# Tuning a minibinder against a 2'-5' RNA ligase

The target is a 2'-5' RNA ligase from the bacterium Christiangramia, possibly just one domain of the protein. The site is built from strands, helices and loops, and mixes hydrophobic side chains with lysines, arginines and histidines. Every structure and binding outcome here comes from prediction, and none from measurement.

The target sequence: MSKKHQNPLYFIALLPPENIRAEIENFKVTIKEKFQVEHALKLPAHITLQIPFRASKEQEAVLFQKLAAFSEEIAPFKIDLEDFGRFAKNVIFIKLKDHEPFIQLHSELQKTIRSFINLKSHEIPSKIHPHITIAVRDLKRSNFHPIWNEFEHREYKNSFMSGNLVLLKHNGKTWDIIRTFKLAY

The starting design, a 70-residue minibinder: MKLSDLLNEDDEFGYSDPDMLPVIPPGSPREEFKALVRKVYNAQGGHLTSSAFMILYYDFMDALEEKKNQ

The predicted pose of the binder on its target:
């Protein structure tokens, strides 16, 4: 395989308000302090709308324009957080009550991106499960259950209106938020 | 990161999150990826950062897509 310089990776997410993010970061900090699992602290609390995809510098410029327009046309909706979930032994997360608005938002976002980016098959999920991750990656099979026991029956409820769409770009070490788009209020 | 952390052999599934990697098809692609990770890890002096691993993973997925389209 010949070595080529790869285009950067980007992803797109909804970002909760600062007060909600602070509450969620406290869960991640507790997990770090008690169990030394901290990978989820590398990003602020977020709800992924578009999984990572490659885009050129020219496509990045188009992303700025298209996402600004996209964000101006999104009807705001209420997001309800309710308790904790898991994906197998790989992820612990905060559940979202109503997934339908995210399914619709994802569908419209996909149309926008695919109008100028030829997304690869692994950049297009067949199904989405909107969630807010609090433990992942350095969460190992051997320490999953002690951590999950802290959250399995724990109650957490909060609500907010959708407010911020963020475009993130990987810089080779971490993810940077390079644009924030206010939803149409 | 330790090599055992990088080669999580038991559970992969395709939930969409930058920290939950897309599923490599079972069979020879998974063995090829593990071999690639071992090779890069050893070439780097017995370590690989989480970010470098993620980039390697997505490079591998891109290459799989290219092969399918040939």
């Amino acid at each position: 395989m010949s070595k080529k310089h790869q285009n950067p990776l980007y992803f797109i997410a909804l970002l909760p308000p600062e007060n909600i993010r602070a509450e969620i970061e406290n869960f991640k900090v507790t997990i770090k302090e008690k169990f030394q699992v901290e990978h989820a602290l590398k990003l602020p609390a977020h709800i992924t709308l578009q999984i990572p995809f490659r885009a050129s510098k020219e496509q990045e410029a188009v992303l700025f324009q298209k996402l600004a327009a996209f964000s101006e046309e999104i009807a705001p909706f209420k997001i309800d957080l309710e308790d904790f979930g898991r994906f197998a032994k790989n992820v612990i997360f905060i559940k979202l009550k109503d997934h339908e608005p995210f399914i619709q938002l994802h569908s419209e976002l996909q149309k926008t991106i695919r109008s100028f980016i030829n997304l690869k098959s692994h950049e297009i999920p067949s199904k989405i499960h909107p969630h807010i991750t609090i433990a992942v990656r350095d969460l190992k099979r051997s320490n999953f259950h002690p951590i999950w026991n802290e959250f399995e029956h724990r109650e957490y409820k909060n609500s907010f209106m959708s407010g911020n769409l963020v475009l993130l770009k990987h810089n080779g070490k971490t993810w940077d938020i390079i644009r924030t788009f206010k939803l149409a209020y | 990161m330790k090599l055992s952390d990088l080669l999580n052999e038991d559970d992969e599934f395709g939930y969409s999150d930058p920290d939950m990697l897309p599923v490599i098809p079972p069979g020879s692609p998974r063995e090829e990826f593990k071999a690639l990770v071992r090779k890069v890890y050893n070439a780097q002096g017995g370590h690989l950062t989480s970010s470098a691993f993620m980039i390697l993973y997505y490079d591998f997925m891109d290459a799989l897509e290219e092969k399918k389209n040939q």

The binder meets the site mainly through a loop, from about F13 to P22, and its third helix, from about S51 to E65. Each variant is built on the current lead and compared with it, beginning with the starting design.

## 1. D62->M and A63->G

The binder's D62, on helix 3, forms salt bridges with the target's R54 and K120 and a hydrogen bond with H122, despite the like-charged E123 nearby. A63 has no stable contact.

From what the model says, these swaps likely diminish binding a great deal, and no reliable bound structure emerges. Methionine cannot make salt bridges and glycine tends to destabilize helices, so either could be responsible.

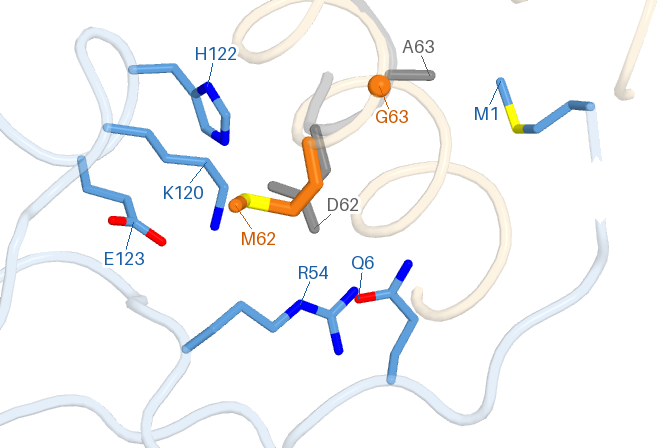
D62->M and A63->G overlaid on the lead's pose near target R54, K120 and H122, with old side chains gray, new ones orange and target residues blue. Each close-up shows one of several predicted models, with close polar atoms joined by dashes; a bond that most other predictions lack is treated as absent in the text.

## 2. D5->Y and Y58->R

The binder's D5, on helix 1, pairs with the target's K140. Y58, on helix 3, rests against the target's L9 and P52.

The pair leaves the predicted hold on the target far looser, and the model cannot place the binder with confidence. Arginine is probably a poor match for that hydrophobic patch, though D5 gives up its charge at the same time.

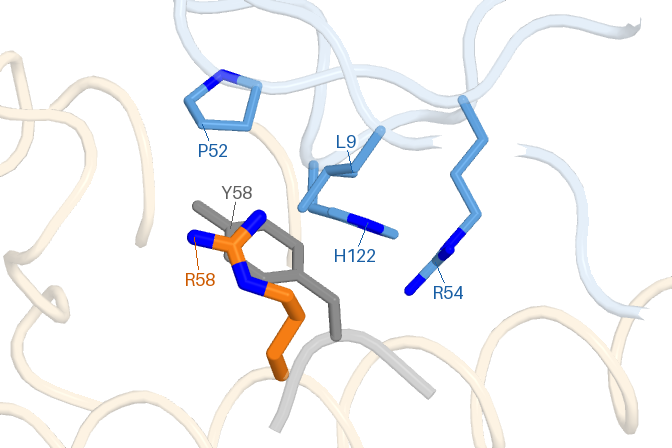
Y58->R beside target L9, P52, R54 and H122.

## 3. D59->E and K68->M

On helix 3, the binder's D59 makes a salt bridge with the target's R54, while K68 only grazes the target's S121.

Predicted binding deteriorates sharply, with no dependable pose. Glutamate keeps the charge and adds just one carbon, so the bridge may be sensitive to length, but the contacts don't explain a loss this large.

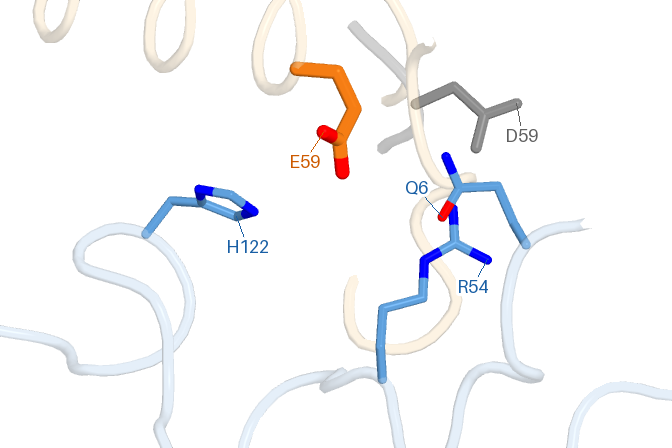
D59->E overlaid on the lead's pose near target Q6, R54 and H122.

## 4. S16->R and E65->H

The binder's loop residue S16 brushes the target's T48, I51 and H131. E65, on helix 3, lies against the target's K120 and hydrogen-bonds to S121.

The model suggests that these swaps enhance binding, and this variant becomes the current lead. H65 stays against K120 without the S121 bonds, and R16 only skims the target's N90 and V91.

The larger change is a shift in pose. The binder's D17 gains a salt bridge to the target's R137, and D19 a hydrogen bond to T48. Meanwhile the binder's F13 leaves the target's F87 and A88, and D5 no longer lies against K140. The reseated loop plausibly explains the gain, but neither swap can be credited alone.

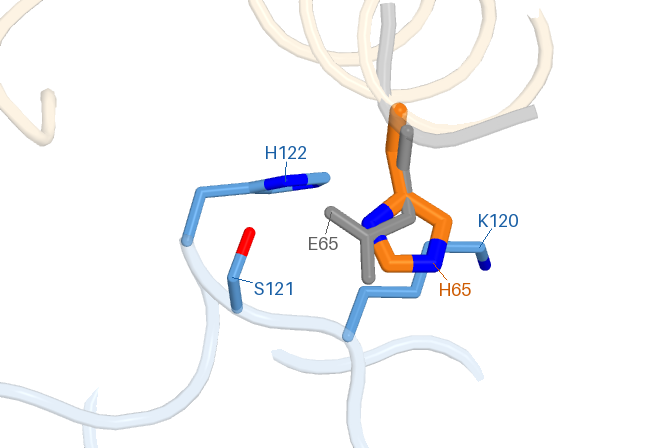
E65->H beside target K120, S121 and H122.

## 5. L3->V and D17->N

The binder's L3, on helix 1, makes no lasting contact. D17 now sits against the target's V136 and pairs with R137.

The modelled grip becomes far weaker. V3 stays clear of the target, and as the pose shifts, N17 ends up only grazing N90 and V91 there. The binder's D19 also loses the target's T48, although S50 picks up a hydrogen bond to R137. Asparagine has aspartate's shape without its charge, which suggests that the salt bridge helps position the loop.

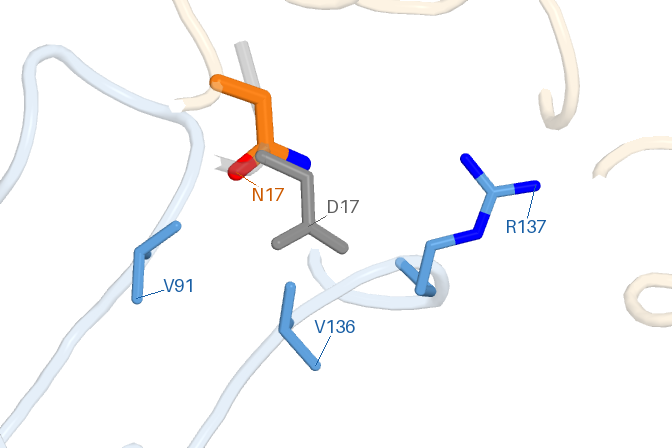
D17->N with target V91, V136 and R137.

## 6. L3->F and I55->V

The binder's L3 is off the interface, while I55, on helix 3, leans on the target's G172.

Binding is expected to deteriorate. Neither new side chain keeps a steady contact, though the binder's D5 and D17 settle against the target's K140 and R137. Valine is one carbon smaller than isoleucine and may simply fall short of G172.

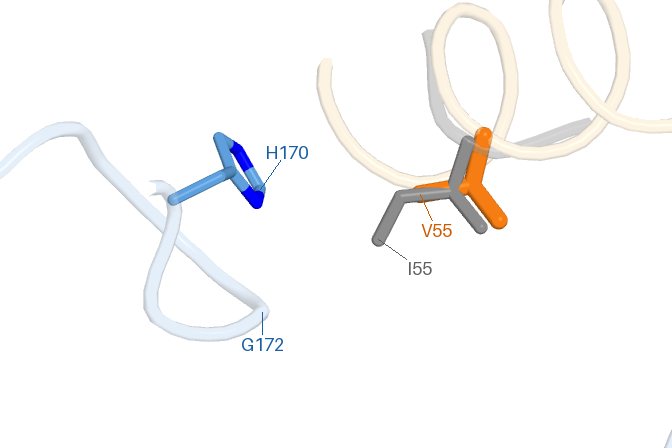
I55->V near target H170 and G172.

## 7. R16->F and D19->E

The binder's R16 skims the target's N90 and V91. D19 hydrogen-bonds to the target's T48 and H131.

According to the model, this pair likely weakens binding severely. The pose shifts, F16 just brushes the target's H131, and E19 finds no stable partner. The binder's D17 loses the target's V136 and R137, and M20 loses P52. Since glutamate keeps the charge, the position may depend on aspartate's short reach, though F16 could also disturb the loop.

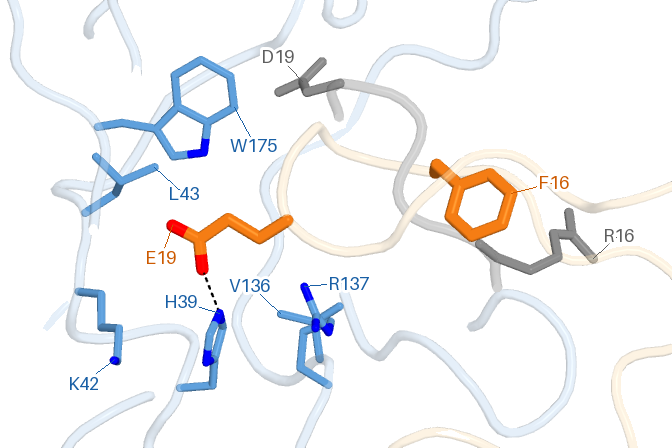
R16->F and D19->E, with the old binder overlaid on the new pose, near target H39, L43, V136 and R137.

## 8. D17->W and I55->L

The binder's D17 touches the target's V136 and pairs with R137, and I55 covers the target's G172.

These swaps leave the predicted hold looser. L55 keeps G172 and adds the target's H170, but W17 only grazes N90. The binder's P18 loses the target's F87, and D19 its bond to T48. With the helix contact preserved, the bulky, uncharged tryptophan is the likelier cause.

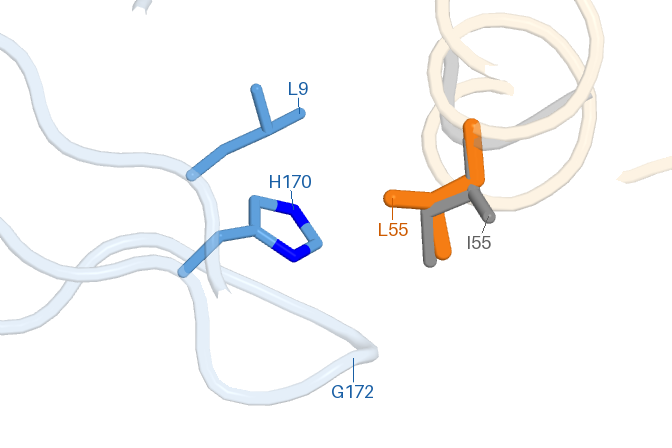
I55->L beside target L9, H170 and G172.

## 9. M61->T and D62->Y

On helix 3, the binder's M61 rests against the target's H122, and D62 engages the target's R54, K120 and H122.

Computed binding falls steeply, and no convincing complex forms. Tyrosine puts a large neutral ring where an acid met basic residues. Threonine, shorter than methionine and less suited to helices, may add to the damage.

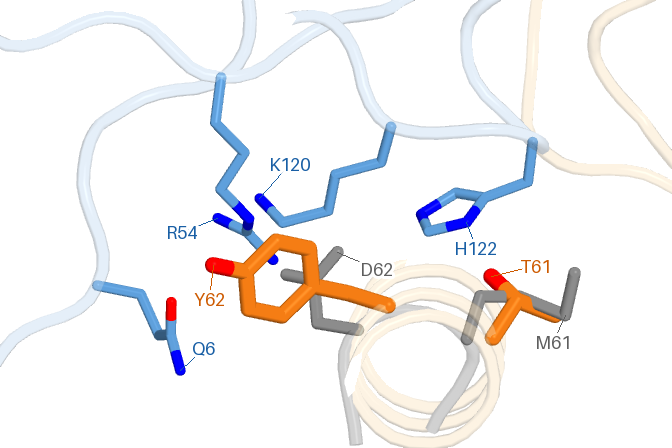
M61->T and D62->Y overlaid on the lead's pose near target R54, K120 and H122.

## 10. D62->V and E66->W

The binder's D62 bridges the target's R54 and K120, while E66, a helical turn away, makes glancing contact with K120.

The model indicates that binding is likely much diminished, and it finds no trustworthy pose. Together the swaps remove two negative charges beside a positive patch, a plausible reason for the loss.

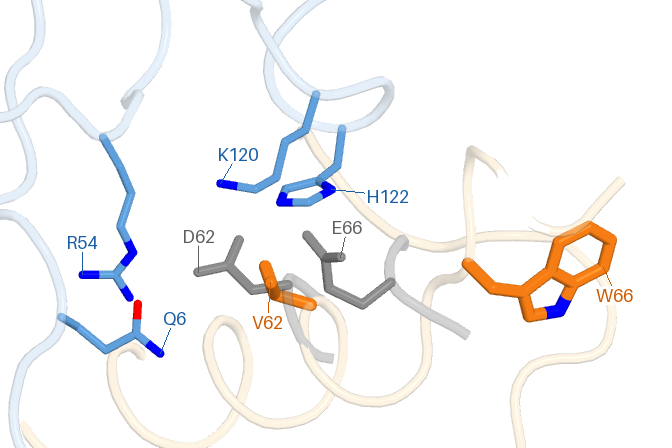
D62->V and E66->W overlaid on the lead's pose near target R54, K120 and H122.

## 11. P18->R and D19->H

In the binder's loop, P18 lies against the target's F87, and D19 bonds to the target's T48 and H131.

The predicted hold ends up far looser. Neither new residue stays in contact, and the binder's D17 and M20 slip off the target's V136 and W175, respectively. Losing proline's rigidity along with aspartate's hydrogen bonds probably unsettles the loop.

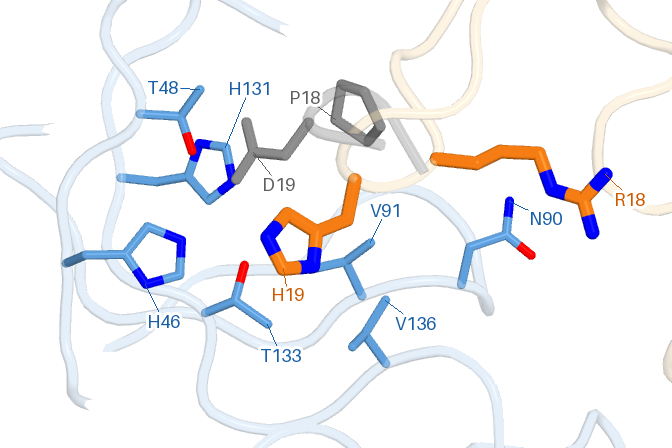
P18->R and D19->H among target T48, V91, H131 and V136.

## 12. L3->I and D62->S

The binder's L3 has no regular partner on the target, whereas D62 pairs with the target's R54 and K120.

Predicted binding deteriorates heavily, leaving the binder's placement uncertain. The swap at position 3 is conservative, so suspicion falls on serine, which can hydrogen-bond but carries no charge.

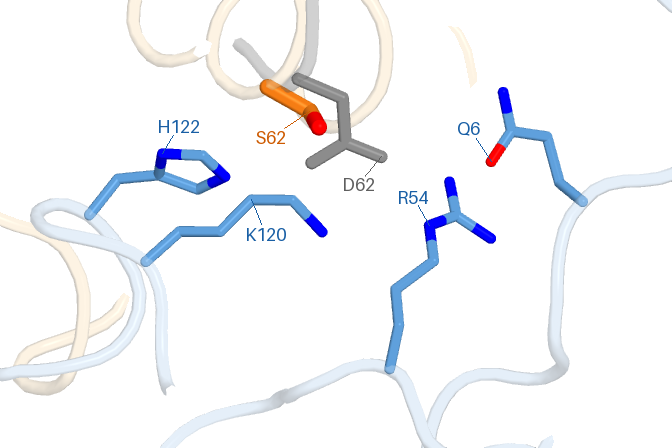
D62->S overlaid on the lead's pose near target R54, K120 and H122.

## 13. D11->N and D17->E

The binder's loop residue D11 lightly touches the target's N90 and R141. D17 meets the target's V136 and R137.

Going by the model, these swaps likely reduce binding. The pose shifts and N11 hydrogen-bonds to the target's N90. E17 leaves R137 for the target's T48 and H131, while the binder's D19 loses its bond to H131 and M20 comes off the target's F11 and W175. The longer acid seems to compete for D19's partners, so charge alone may not be enough at position 17.

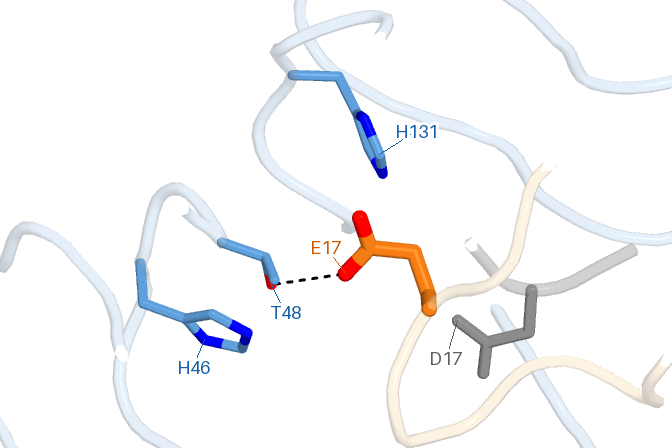
D17->E, with the old binder overlaid on the new pose, near target H46, T48 and H131.

## 14. R16->F and D62->S

The binder's R16 makes only light contact with the target's N90 and V91, and D62 sits against the target's R54, K120 and H122.

The expected grip is much looser, with no reliable docked structure. Both swaps have appeared in other poor variants, so neither is cleared. Still, every variant that replaces D62 loses a dependable pose, whatever the accompanying swap, which points to a need for its charge.

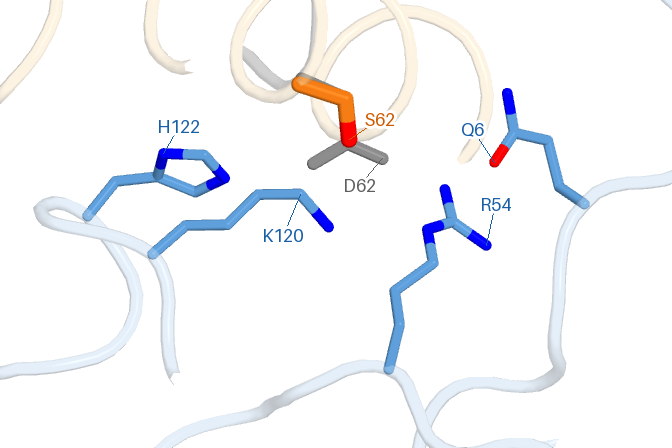
D62->S overlaid on the lead's pose beside target Q6, R54, K120 and H122.

## 15. L21->V and Y58->W

The binder's loop residue L21 lies against the target's R137. Y58 touches the target's L9, P52 and H122.

Modelled binding worsens greatly. W58 keeps those contacts and adds the target's E123, but V21 loses touch. The binder's D17 gives up the target's V136 and R137, and M20 leaves P52. New contacts near the binder's N-terminus do not compensate. Valine may be too short to brace R137, or the larger ring may crowd the loop.

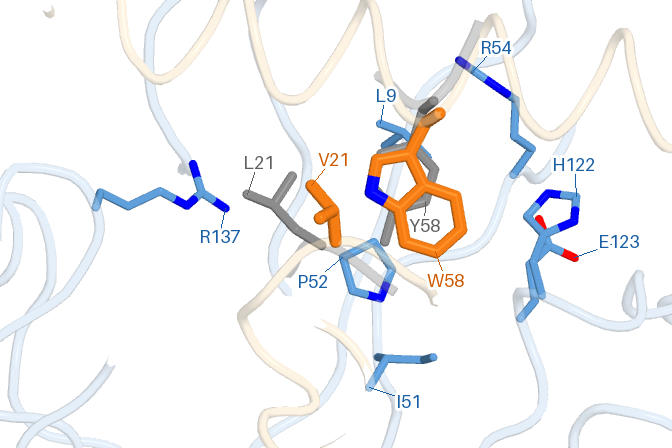
L21->V and Y58->W with target L9, P52, H122, E123 and R137.

## 16. M20->F and F53->Q

The binder's loop residue M20 nestles against the target's F11, P52 and W175. F53, on helix 3, has no consistent contact.

The model says these swaps likely enhance binding, and the variant becomes the current lead. F20 keeps methionine's partners and also reaches the target's L43, while Q53 merely brushes R137. The binder's D5 and D17 come to rest against the target's K140 and R137. A rigid aromatic ring probably fills this hydrophobic pocket better, though Q53 may contribute.

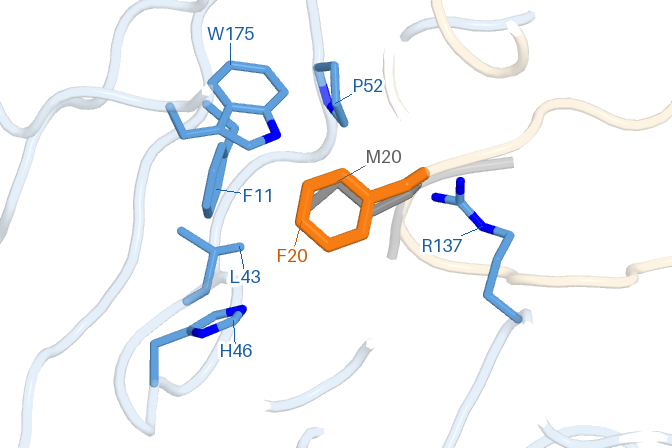
M20->F among target F11, L43, P52 and W175.

## What this target wants

The best design overall is variant 16, which carries S16->R, E65->H, M20->F and F53->Q. It is predicted to bind far better than the starting design, and the model is confident in its interface.

The final sequence: MKLSDLLNEDDEFGYRDPDFLPVIPPGSPREEFKALVRKVYNAQGGHLTSSAQMILYYDFMDALHEKKNQ

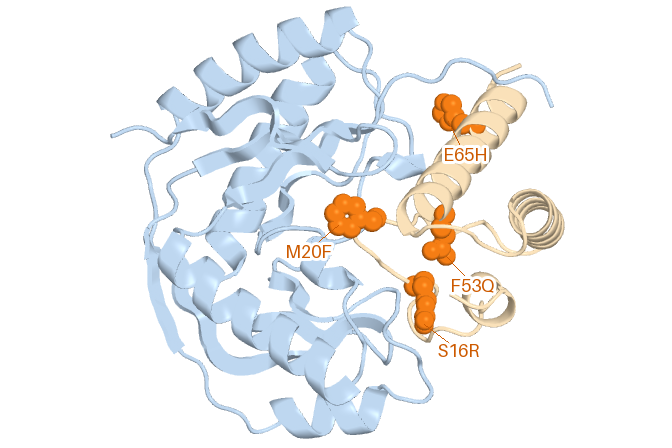
The final complex, with the target pale blue, the binder pale orange and side chains that differ from the start as orange spheres.

Because the swaps came in pairs, lessons about single positions are inferences. On the binder's helix 3, the predictions favor aspartate at 62, facing the target's R54 and K120, and more tentatively at 59, facing R54. They also favor tyrosine at 58, over the target's L9 and P52, and a hydrophobic residue at 55 long enough to reach G172. The binder's M54 and M61 add contacts with the target's W175 and H122, respectively.

In the binder's loop, the predictions favor short acids: D17 for the target's R137, and D19 for its T48 and H131. Between and beside them, P18 and L21 appear worth keeping, and phenylalanine at 20 suits the pocket formed by the target's F11, L43, P52 and W175.

The predictions argue against neutralizing D62 or D17, lengthening the aspartates at 17, 19 or 59 to glutamate, putting arginine or tryptophan at 58, and shortening the side chains at 21 or 55.